User: What surface does this 75-residue minibinder cover on its target, a hemerythrin-like domain-containing protein from Bacteroidota?

Target: MIATQPLKRVKELQSLSREHHHGLLLCWKIRTGFAKNVSPVRMKRYTDWFYMKYLLPHFELEEEYVFPVLKKDHELIRKALTDHRRLRRLFNQSINIELNLGLIEEELEAHIRFEERVLFPEIQNSATSEQLEKISEIHKEDRFVENVKDIFWE

Starting binder: MLEEIIELVIEALAKNPSAQEAADKLYTYFRYEIGDMDLAEEAAELAMAIEASGGGEFDPEAFEAFRRLRRRRRR

Predicted starting complex, target first:
């Protein structure tokens, strides 16, 4: 019987997990906007900003430096890349904004949970110290600075 | 205990200049010190929700009902 311990994220991946937390908060902001009957256009402007500023660079870094730890043909990497292609299509869509935001909210959250609960544990168990150090050197996390032009969820 | 979690969230809101910064600290604490990912997400969202409601009329029973509905969506 294995003793239960808190699940730790290795230090070199913790900055990426903080970015995942901000992605989950985007999903919460969208849900809150729907609950308050906020205009989809207002929410989409914020969502586009978050995507271009934080999420797209996050996806690119993962694809170039994190996912290769497990190799391209690994089952989990195929799923992660498929999710990234799907999410890019959703974020880049400019029609049917209300339906689009609903799909983003649900699918981004599911993808982040997959990365945090399934993918990243496998990556950190397989990565060499050199691979982890490279990720840490390359990933220069920008502090999250909120866009205050339209705090639509308040 | 839910009451203890609510007290921690209110304390974080009081100690930080914004709900976003409180949510970040709560997430880090529950995710990495406690090791409970669901609680980390819930605590961070609670901080944001309290601030969004104006802070004065938080209803724990309504929030608990919302959490149950949200968890059912995730199956």
């Amino acid at each position: 019987m294995i003793a239960t311990q808190p699940l730790k994220r290795v230090k070199e991946l913790q900055s990426l997990s903080r970015e995942h937390h901000h992605g989950l908060l985007l999903c919460w902001k969208i849900r809150t906007g729907f609950a308050k009957n906020v205009s989809p256009v207002r929410m989409k402007r914020y969502t586009d900003w978050f995507y271009m500023k934080y999420l797209l660079p996050h996806f690119e870094l993962e694809e170039e430096y994190v996912f290769p730890v497990l190799k391209k043909d690994h089952e989990l990497i195929r799923k992660a890349l498929t999710d990234h292609r799907r999410l890019r299509r959703l974020f880049n869509q400019s029609i049917n904004i209300e339906l689009n935001l609903g799909l983003i909210e649900e699918e981004l959250e599911a993808h982040i949970r997959f990365e945090e609960r399934v993918l990243f544990p496998e990556i950190q168990n397989s990565a060499t110290s050199e691979q982890l150090e490279k990720i840490s050197e390359i990933h220069k996390e920008d502090r999250f600075v909120e866009n205050v032009k339209d705090i639509f969820w308040e | 205990m839910l009451e203890e979690i609510i007290e921690l969230v209110i304390e974080a809101l009081a100690k930080n200049p914004s709900a976003q910064e409180a949510a970040d600290k709560l997430y880090t604490y529950f995710r990495y010190e406690i090791g409970d990912m669901d609680l980390a997400e819930e605590a961070a969202e609670l901080a944001m929700a309290i601030e969004a409601s104006g802070g004065g009329e938080f209803d724990p029973e309504a929030f608990e009902a919302f959490r149950r509905l949200r968890r059912r969506r995730r199956r």

Advisor: It covers a mostly helical face, where the target's His21, His22, Leu24 and Trp28 lie beside a charged stretch containing Glu109, Arg113, Glu116 and Arg117. The binder meets it with helices 2, 3 and 4. All structures and binding effects here are predictions, not experimental findings.

User: What happens with Asp24→Tyr, Tyr32→Phe, Glu41→Tyr and Ala49→Thr in the binder?

Advisor: Computed binding goes down sharply. Tyr24 lies against target His21 and His22 without the aspartate's hydrogen bonds, and Tyr41 gives up a salt bridge to target Arg113. These losses may outweigh Phe32's broader packing and Thr49's new hydrogen bond to target Trp28.

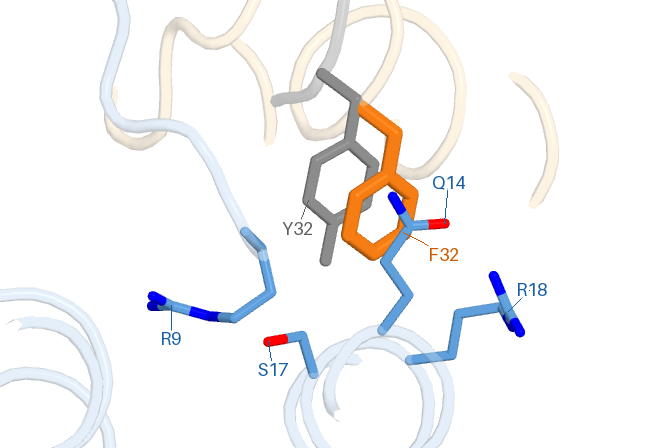
Tyr32→Phe near target Arg9, Gln14, Ser17 and Arg18, with the old side chain gray, the new one orange and target residues blue. Here and below, any dashes link polar atoms that lie close in one sampled model; the text goes by what most predictions agree on, which may be fewer bonds.

User: And Tyr27→Phe alone?

Advisor: It comes out far behind the start in the prediction. Tyr27, on helix 2, rests against target His21, but the variant cannot be placed reliably. That contact does not explain why the hydroxyl matters.

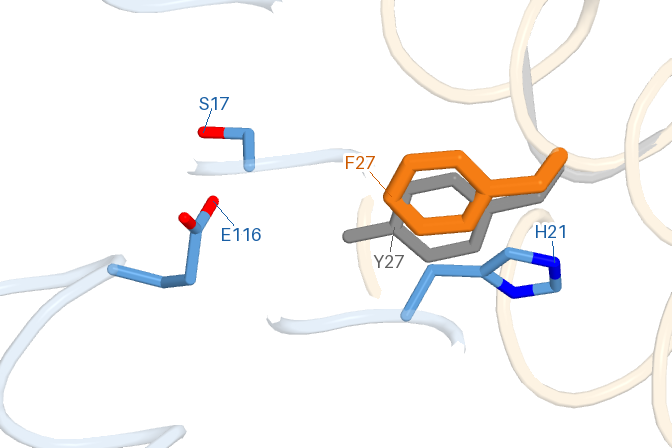
Tyr27→Phe with target Ser17, His21 and Glu116.

User: What about Gly35→Leu, Asp38→Gln, Arg70→Phe and Arg74→Tyr?

Advisor: The predicted effect is strongly negative, leaving no dependable bound structure. In the starting binder, Asp38 pairs with target Arg113 and Arg117, and both helix 4 arginines pair with target Glu109. Removing those charges together is a plausible cause.

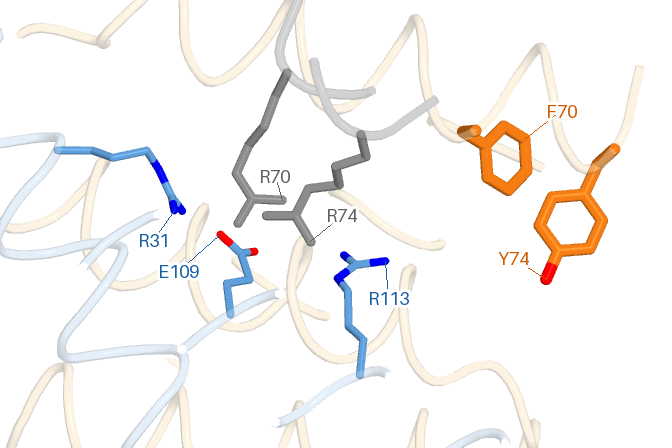
Arg70→Phe and Arg74→Tyr, overlaid on the earlier pose, with target Arg31, Glu109 and Arg113.

User: How does Ile34→Phe fare?

Advisor: Computed binding is about unchanged, so the start remains the current lead. At this end of helix 2, isoleucine only grazes target Pro6 and phenylalanine only grazes target Gln5, suggesting that a ring finds little to grip.

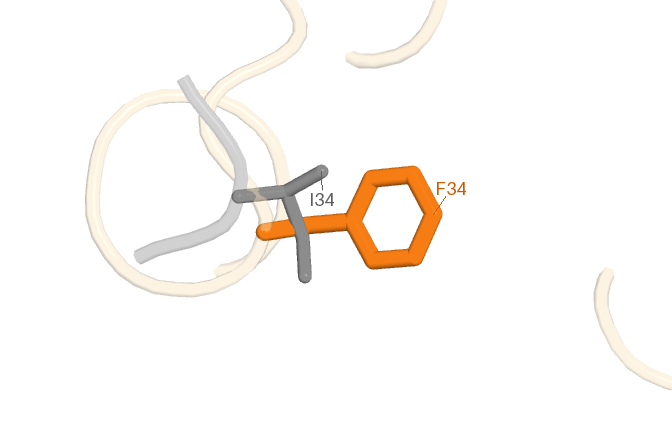
Ile34→Phe, with no target residue near enough to draw.

User: What does Glu41→Thr do?

Advisor: This design is predicted to bind more tightly and becomes the current lead. Glu41, on helix 3, touches target Leu24 and pairs with target Arg113, but also sits near the negative target Glu109. Small, neutral threonine makes little contact, so relief of repulsion may outweigh the lost salt bridge. Binder Tyr32 also gains a backbone hydrogen bond with target Leu7. The earlier design with Tyr41 removes the charge too, but adds bulk and other substitutions.

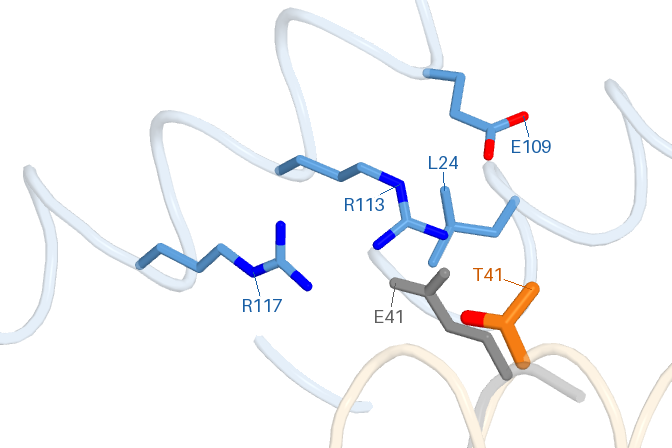
Glu41→Thr among target Leu24, Glu109, Arg113 and Arg117.

User: With Thr41 in place, what about Tyr27→Phe?

Advisor: Computed binding again goes down steeply. Either ring meets target His21, so the local contact offers no explanation. Elsewhere, the binder loses backbone hydrogen bonds with target Thr4 and Leu7, which may contribute.

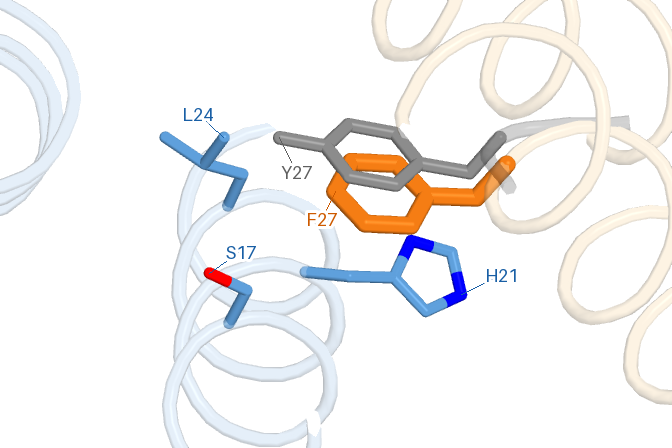
Tyr27→Phe beside target Ser17, His21 and Leu24.

User: And Arg31→Leu, Ala44→Val, Arg73→Lys and Arg74→Phe?

Advisor: The design is predicted to bind much more weakly than the current lead. The binder shifts, losing salt bridges from its Arg31 to target Glu116 and from its Arg74 to target Glu109. Val44's new packing against target His21 apparently cannot compensate.

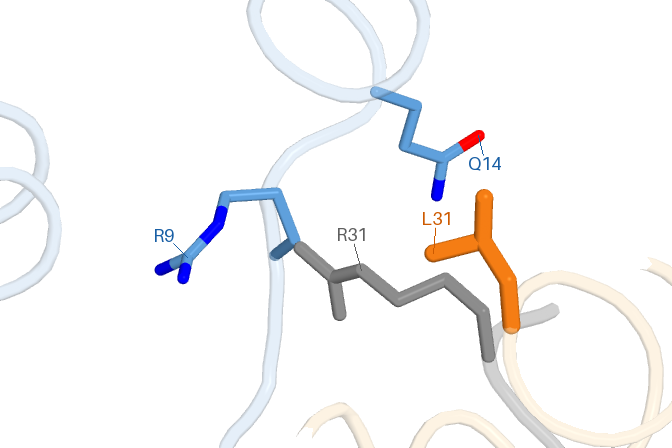
Binder Arg31→Leu near target Arg9 and Gln14, with the old binder overlaid on the new pose.

User: What comes of Met1→Gln, Met37→Phe, Glu45→Asn and Ala52→His?

Advisor: They come out far behind in the prediction, with no trustworthy placement. In the current lead, Met37 lies against target Arg113, Glu116 and Arg117, while Glu45 pairs with the target's Arg31. Asparagine cannot keep that salt bridge, though no single substitution can be blamed.

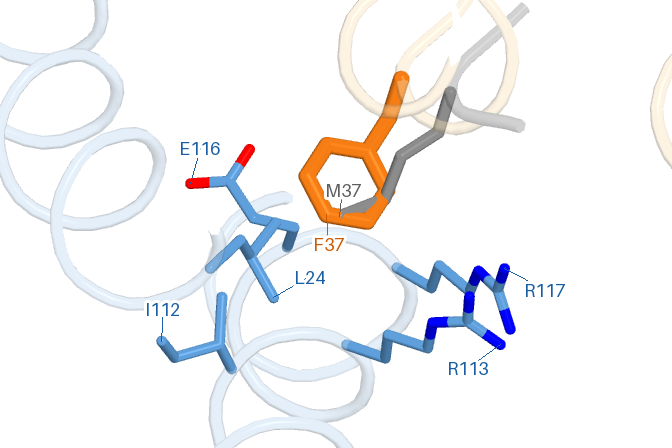
Met37→Phe with target Leu24, Ile112, Arg113, Glu116 and Arg117.

User: How about Arg31→His, Asp36→Lys, Asp38→Glu and Arg74→Tyr?

Advisor: The predicted effect is strongly negative, and the binder's position becomes uncertain. The arginines that pair with target Glu116 and Glu109 are gone. Glu38 keeps its charge, but its extra length might fit target Arg113 and Arg117 less well.

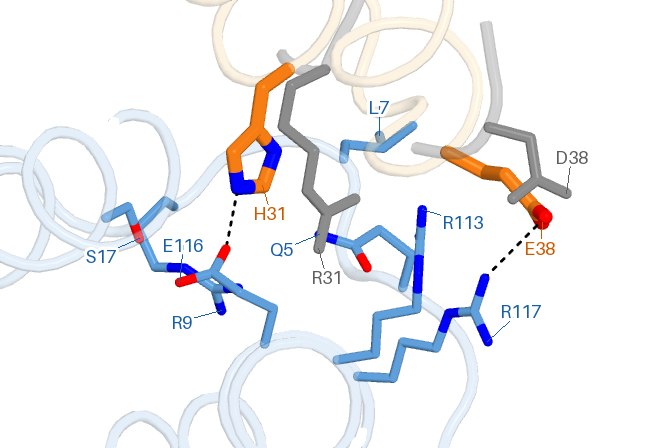
Binder Arg31→His and Asp38→Glu near target Leu7, Arg9, Arg113, Glu116 and Arg117.

User: And Ile34→Leu, Asp36→Glu, Glu45→Gln and Ala49→Tyr?

Advisor: Computed binding goes down a long way. The binder moves, and its residue 34 loses a backbone hydrogen bond to target Thr4. Gln45 still meets target Trp28 but lacks the salt bridge to target Arg31, while Tyr49 only brushes that tryptophan. The lost polar contacts may be responsible.

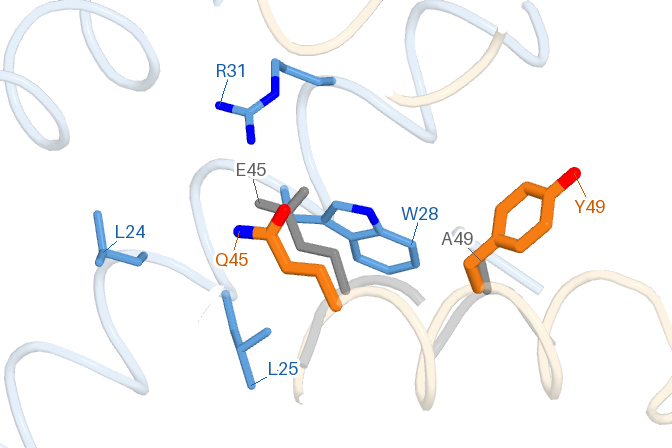
Glu45→Gln and Ala49→Tyr with target Leu24, Leu25, Trp28 and Arg31.

User: What about Tyr32→His, Gly35→Ile, Ala52→Val and Arg73→Lys?

Advisor: This design is predicted to bind far more weakly, without a reliable bound arrangement. Binder Tyr32 and Gly35 sit beside the target loop around Leu7, which a branched isoleucine might crowd.

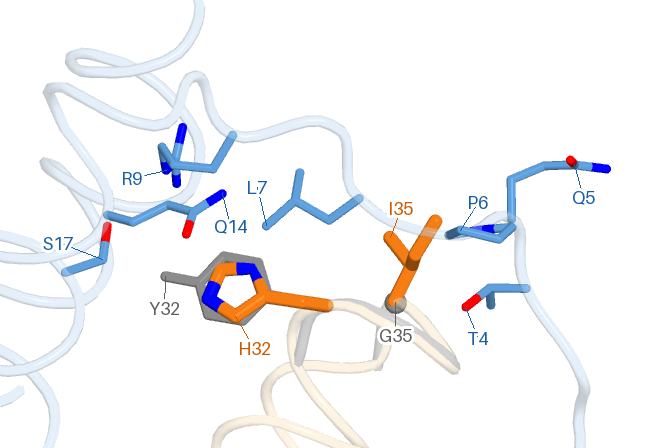
Tyr32→His and Gly35→Ile, overlaid on the earlier pose, near target Pro6, Leu7 and Arg9.

User: What does Asp24→Phe do alone?

Advisor: It comes out far behind in the prediction, and no convincing complex emerges. Phenylalanine cannot replace the aspartate's hydrogen bonds to target His21 and His22, which probably help anchor helix 2.

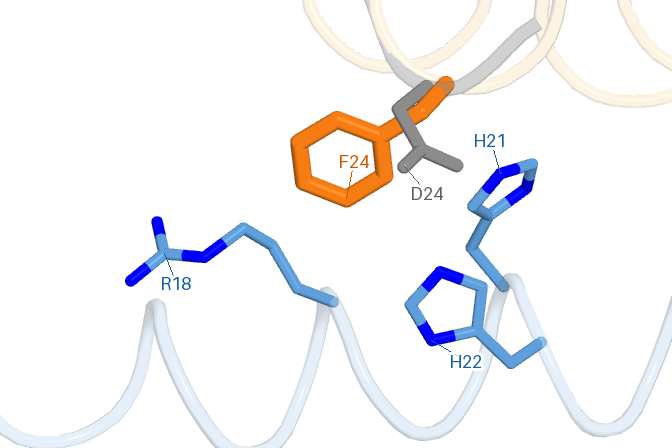
Asp24→Phe, overlaid on the earlier pose, with target Arg18, His21 and His22.

User: And the binder's Arg31→Phe?

Advisor: The predicted effect is negative. The ring keeps contact with target Leu7 but gives up both the salt bridge to target Glu116 and a hydrogen bond to its backbone, apparently for little in return.

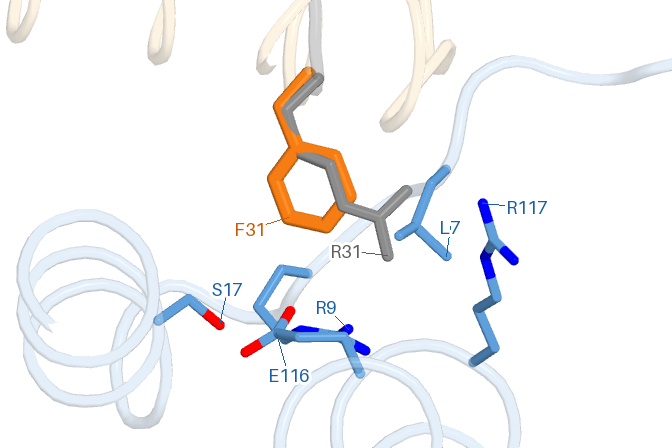
Binder Arg31→Phe near target Leu7, Arg9, Ser17 and Glu116.

User: What about Tyr27→Phe, Arg31→Phe, Met37→Phe and Ala49→Thr together?

Advisor: Computed binding goes up, and all four join Thr41 in the current lead. The binder settles differently, with Phe27 against target Ser17, Arg18 and His21, and Phe31 against target Arg9 and Ser17. Phe37 reaches a partly hydrophobic patch formed by target His20, Leu24, Ile112 and Glu116. Thr49 hydrogen-bonds to target Trp28, and Thr41 to target Arg113.

Phe27 and Phe31 are each unfavorable alone, and the other two appear earlier in unfavorable combinations. The shifted pose may let the rings fit together, but no one substitution can take the credit.

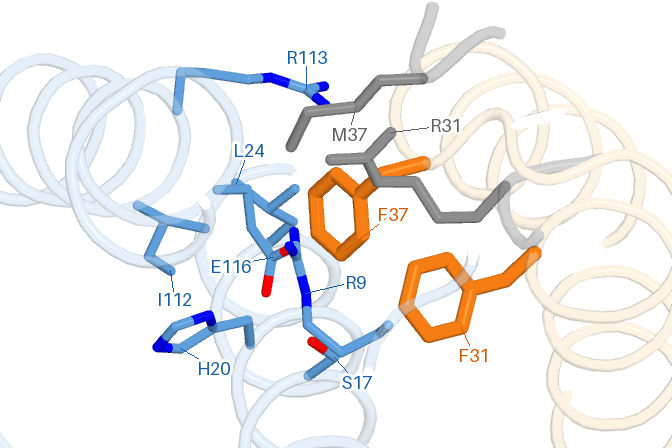
Binder Met37→Phe and Arg31→Phe with target Arg9, Ser17, His20, Leu24 and Ile112.

User: From there, how do Gln20→His, Phe27→Glu, Gly35→Phe and Met48→Lys fare?

Advisor: They come out far behind in the prediction, with no credible placement. Binder Phe27 and Met48 rest against target His21 and Trp28 respectively, and charged replacements may be costly to bury there.

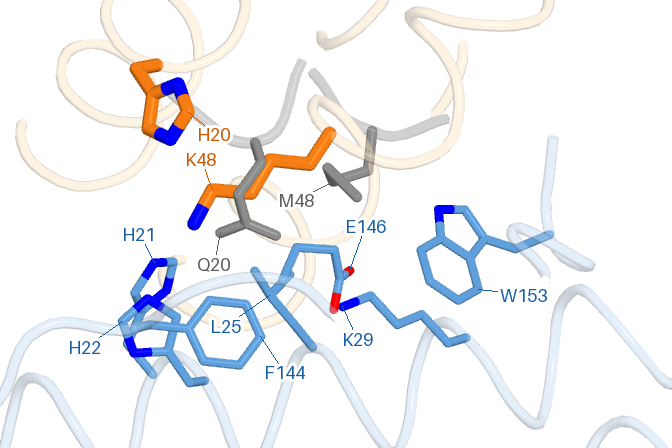
Gln20→His and Met48→Lys, overlaid on the earlier pose, near target Leu25, Lys29, Phe144 and Trp153.

User: What does Asp24→Phe do on the current lead?

Advisor: It is predicted to bind more weakly. The ring lies against target Arg18, His21 and His22, but the hydrogen bonds to the histidines disappear. Packing again seems a poor exchange for them.

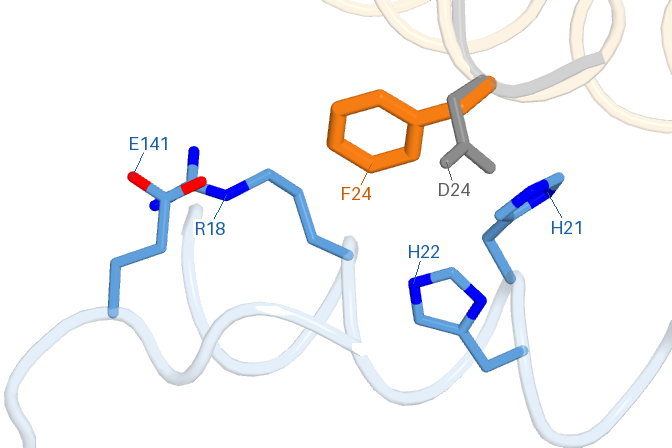
Asp24→Phe beside target Arg18, His21, His22 and Glu141.

User: And Ala23→His?

Advisor: The predicted effect is strongly negative. Where alanine hardly reaches target His21 and Leu25, histidine touches both and hydrogen-bonds to the former. However, neighboring binder Asp24 loses its bonds to target His21 and His22, suggesting that the larger side chain disrupts a more valuable interaction.

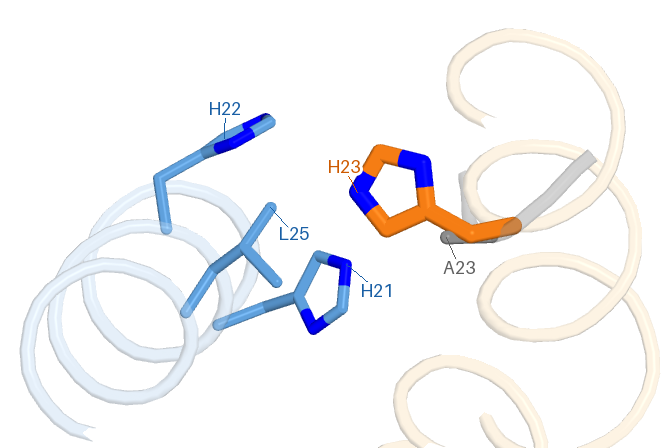
Ala23→His with target His21, His22 and Leu25.

User: Which design is best overall?

Advisor: The one carrying Tyr27→Phe, Arg31→Phe, Met37→Phe, Glu41→Thr and Ala49→Thr. It is predicted to bind far more tightly than the start, with a confidently modelled interface.

Final binder: MLEEIIELVIEALAKNPSAQEAADKLFTYFFYEIGDFDLATEAAELAMTIEASGGGEFDPEAFEAFRRLRRRRRR

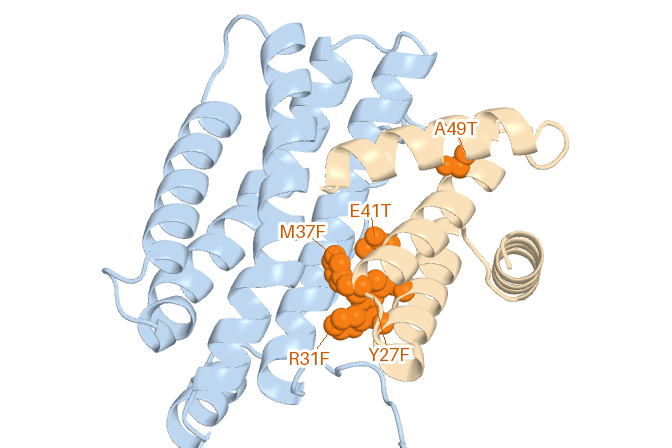
The final complex, with the target pale blue, the binder pale orange and the substituted side chains as orange spheres.

User: What does this target want from a binder?

Advisor: On helix 2, the predictions favor Asp24 for hydrogen bonding to target His21 and His22. They favor phenylalanines at binder positions 27, 31 and 37 as a set with Thr49. On helix 3, they prefer small, neutral Thr41 near target Glu109 and Arg113, and retain acidic Asp38 opposite target Arg113 and Arg117. Binder Glu45, Met48, Thr49 and Ala52 gather around target Trp28, with Glu45 also pairing with target Arg31. On helix 4, Arg70 and Arg73 pair with target Glu109 and Glu105. Support for these retained charge pairs comes only from combined substitutions.

The predictions argue against aromatic rings at binder position 24, histidine at 23, and Phe27 or Phe31 introduced alone. More tentatively, they discourage bulky replacements for binder Gly35 and removing several salt bridges at once.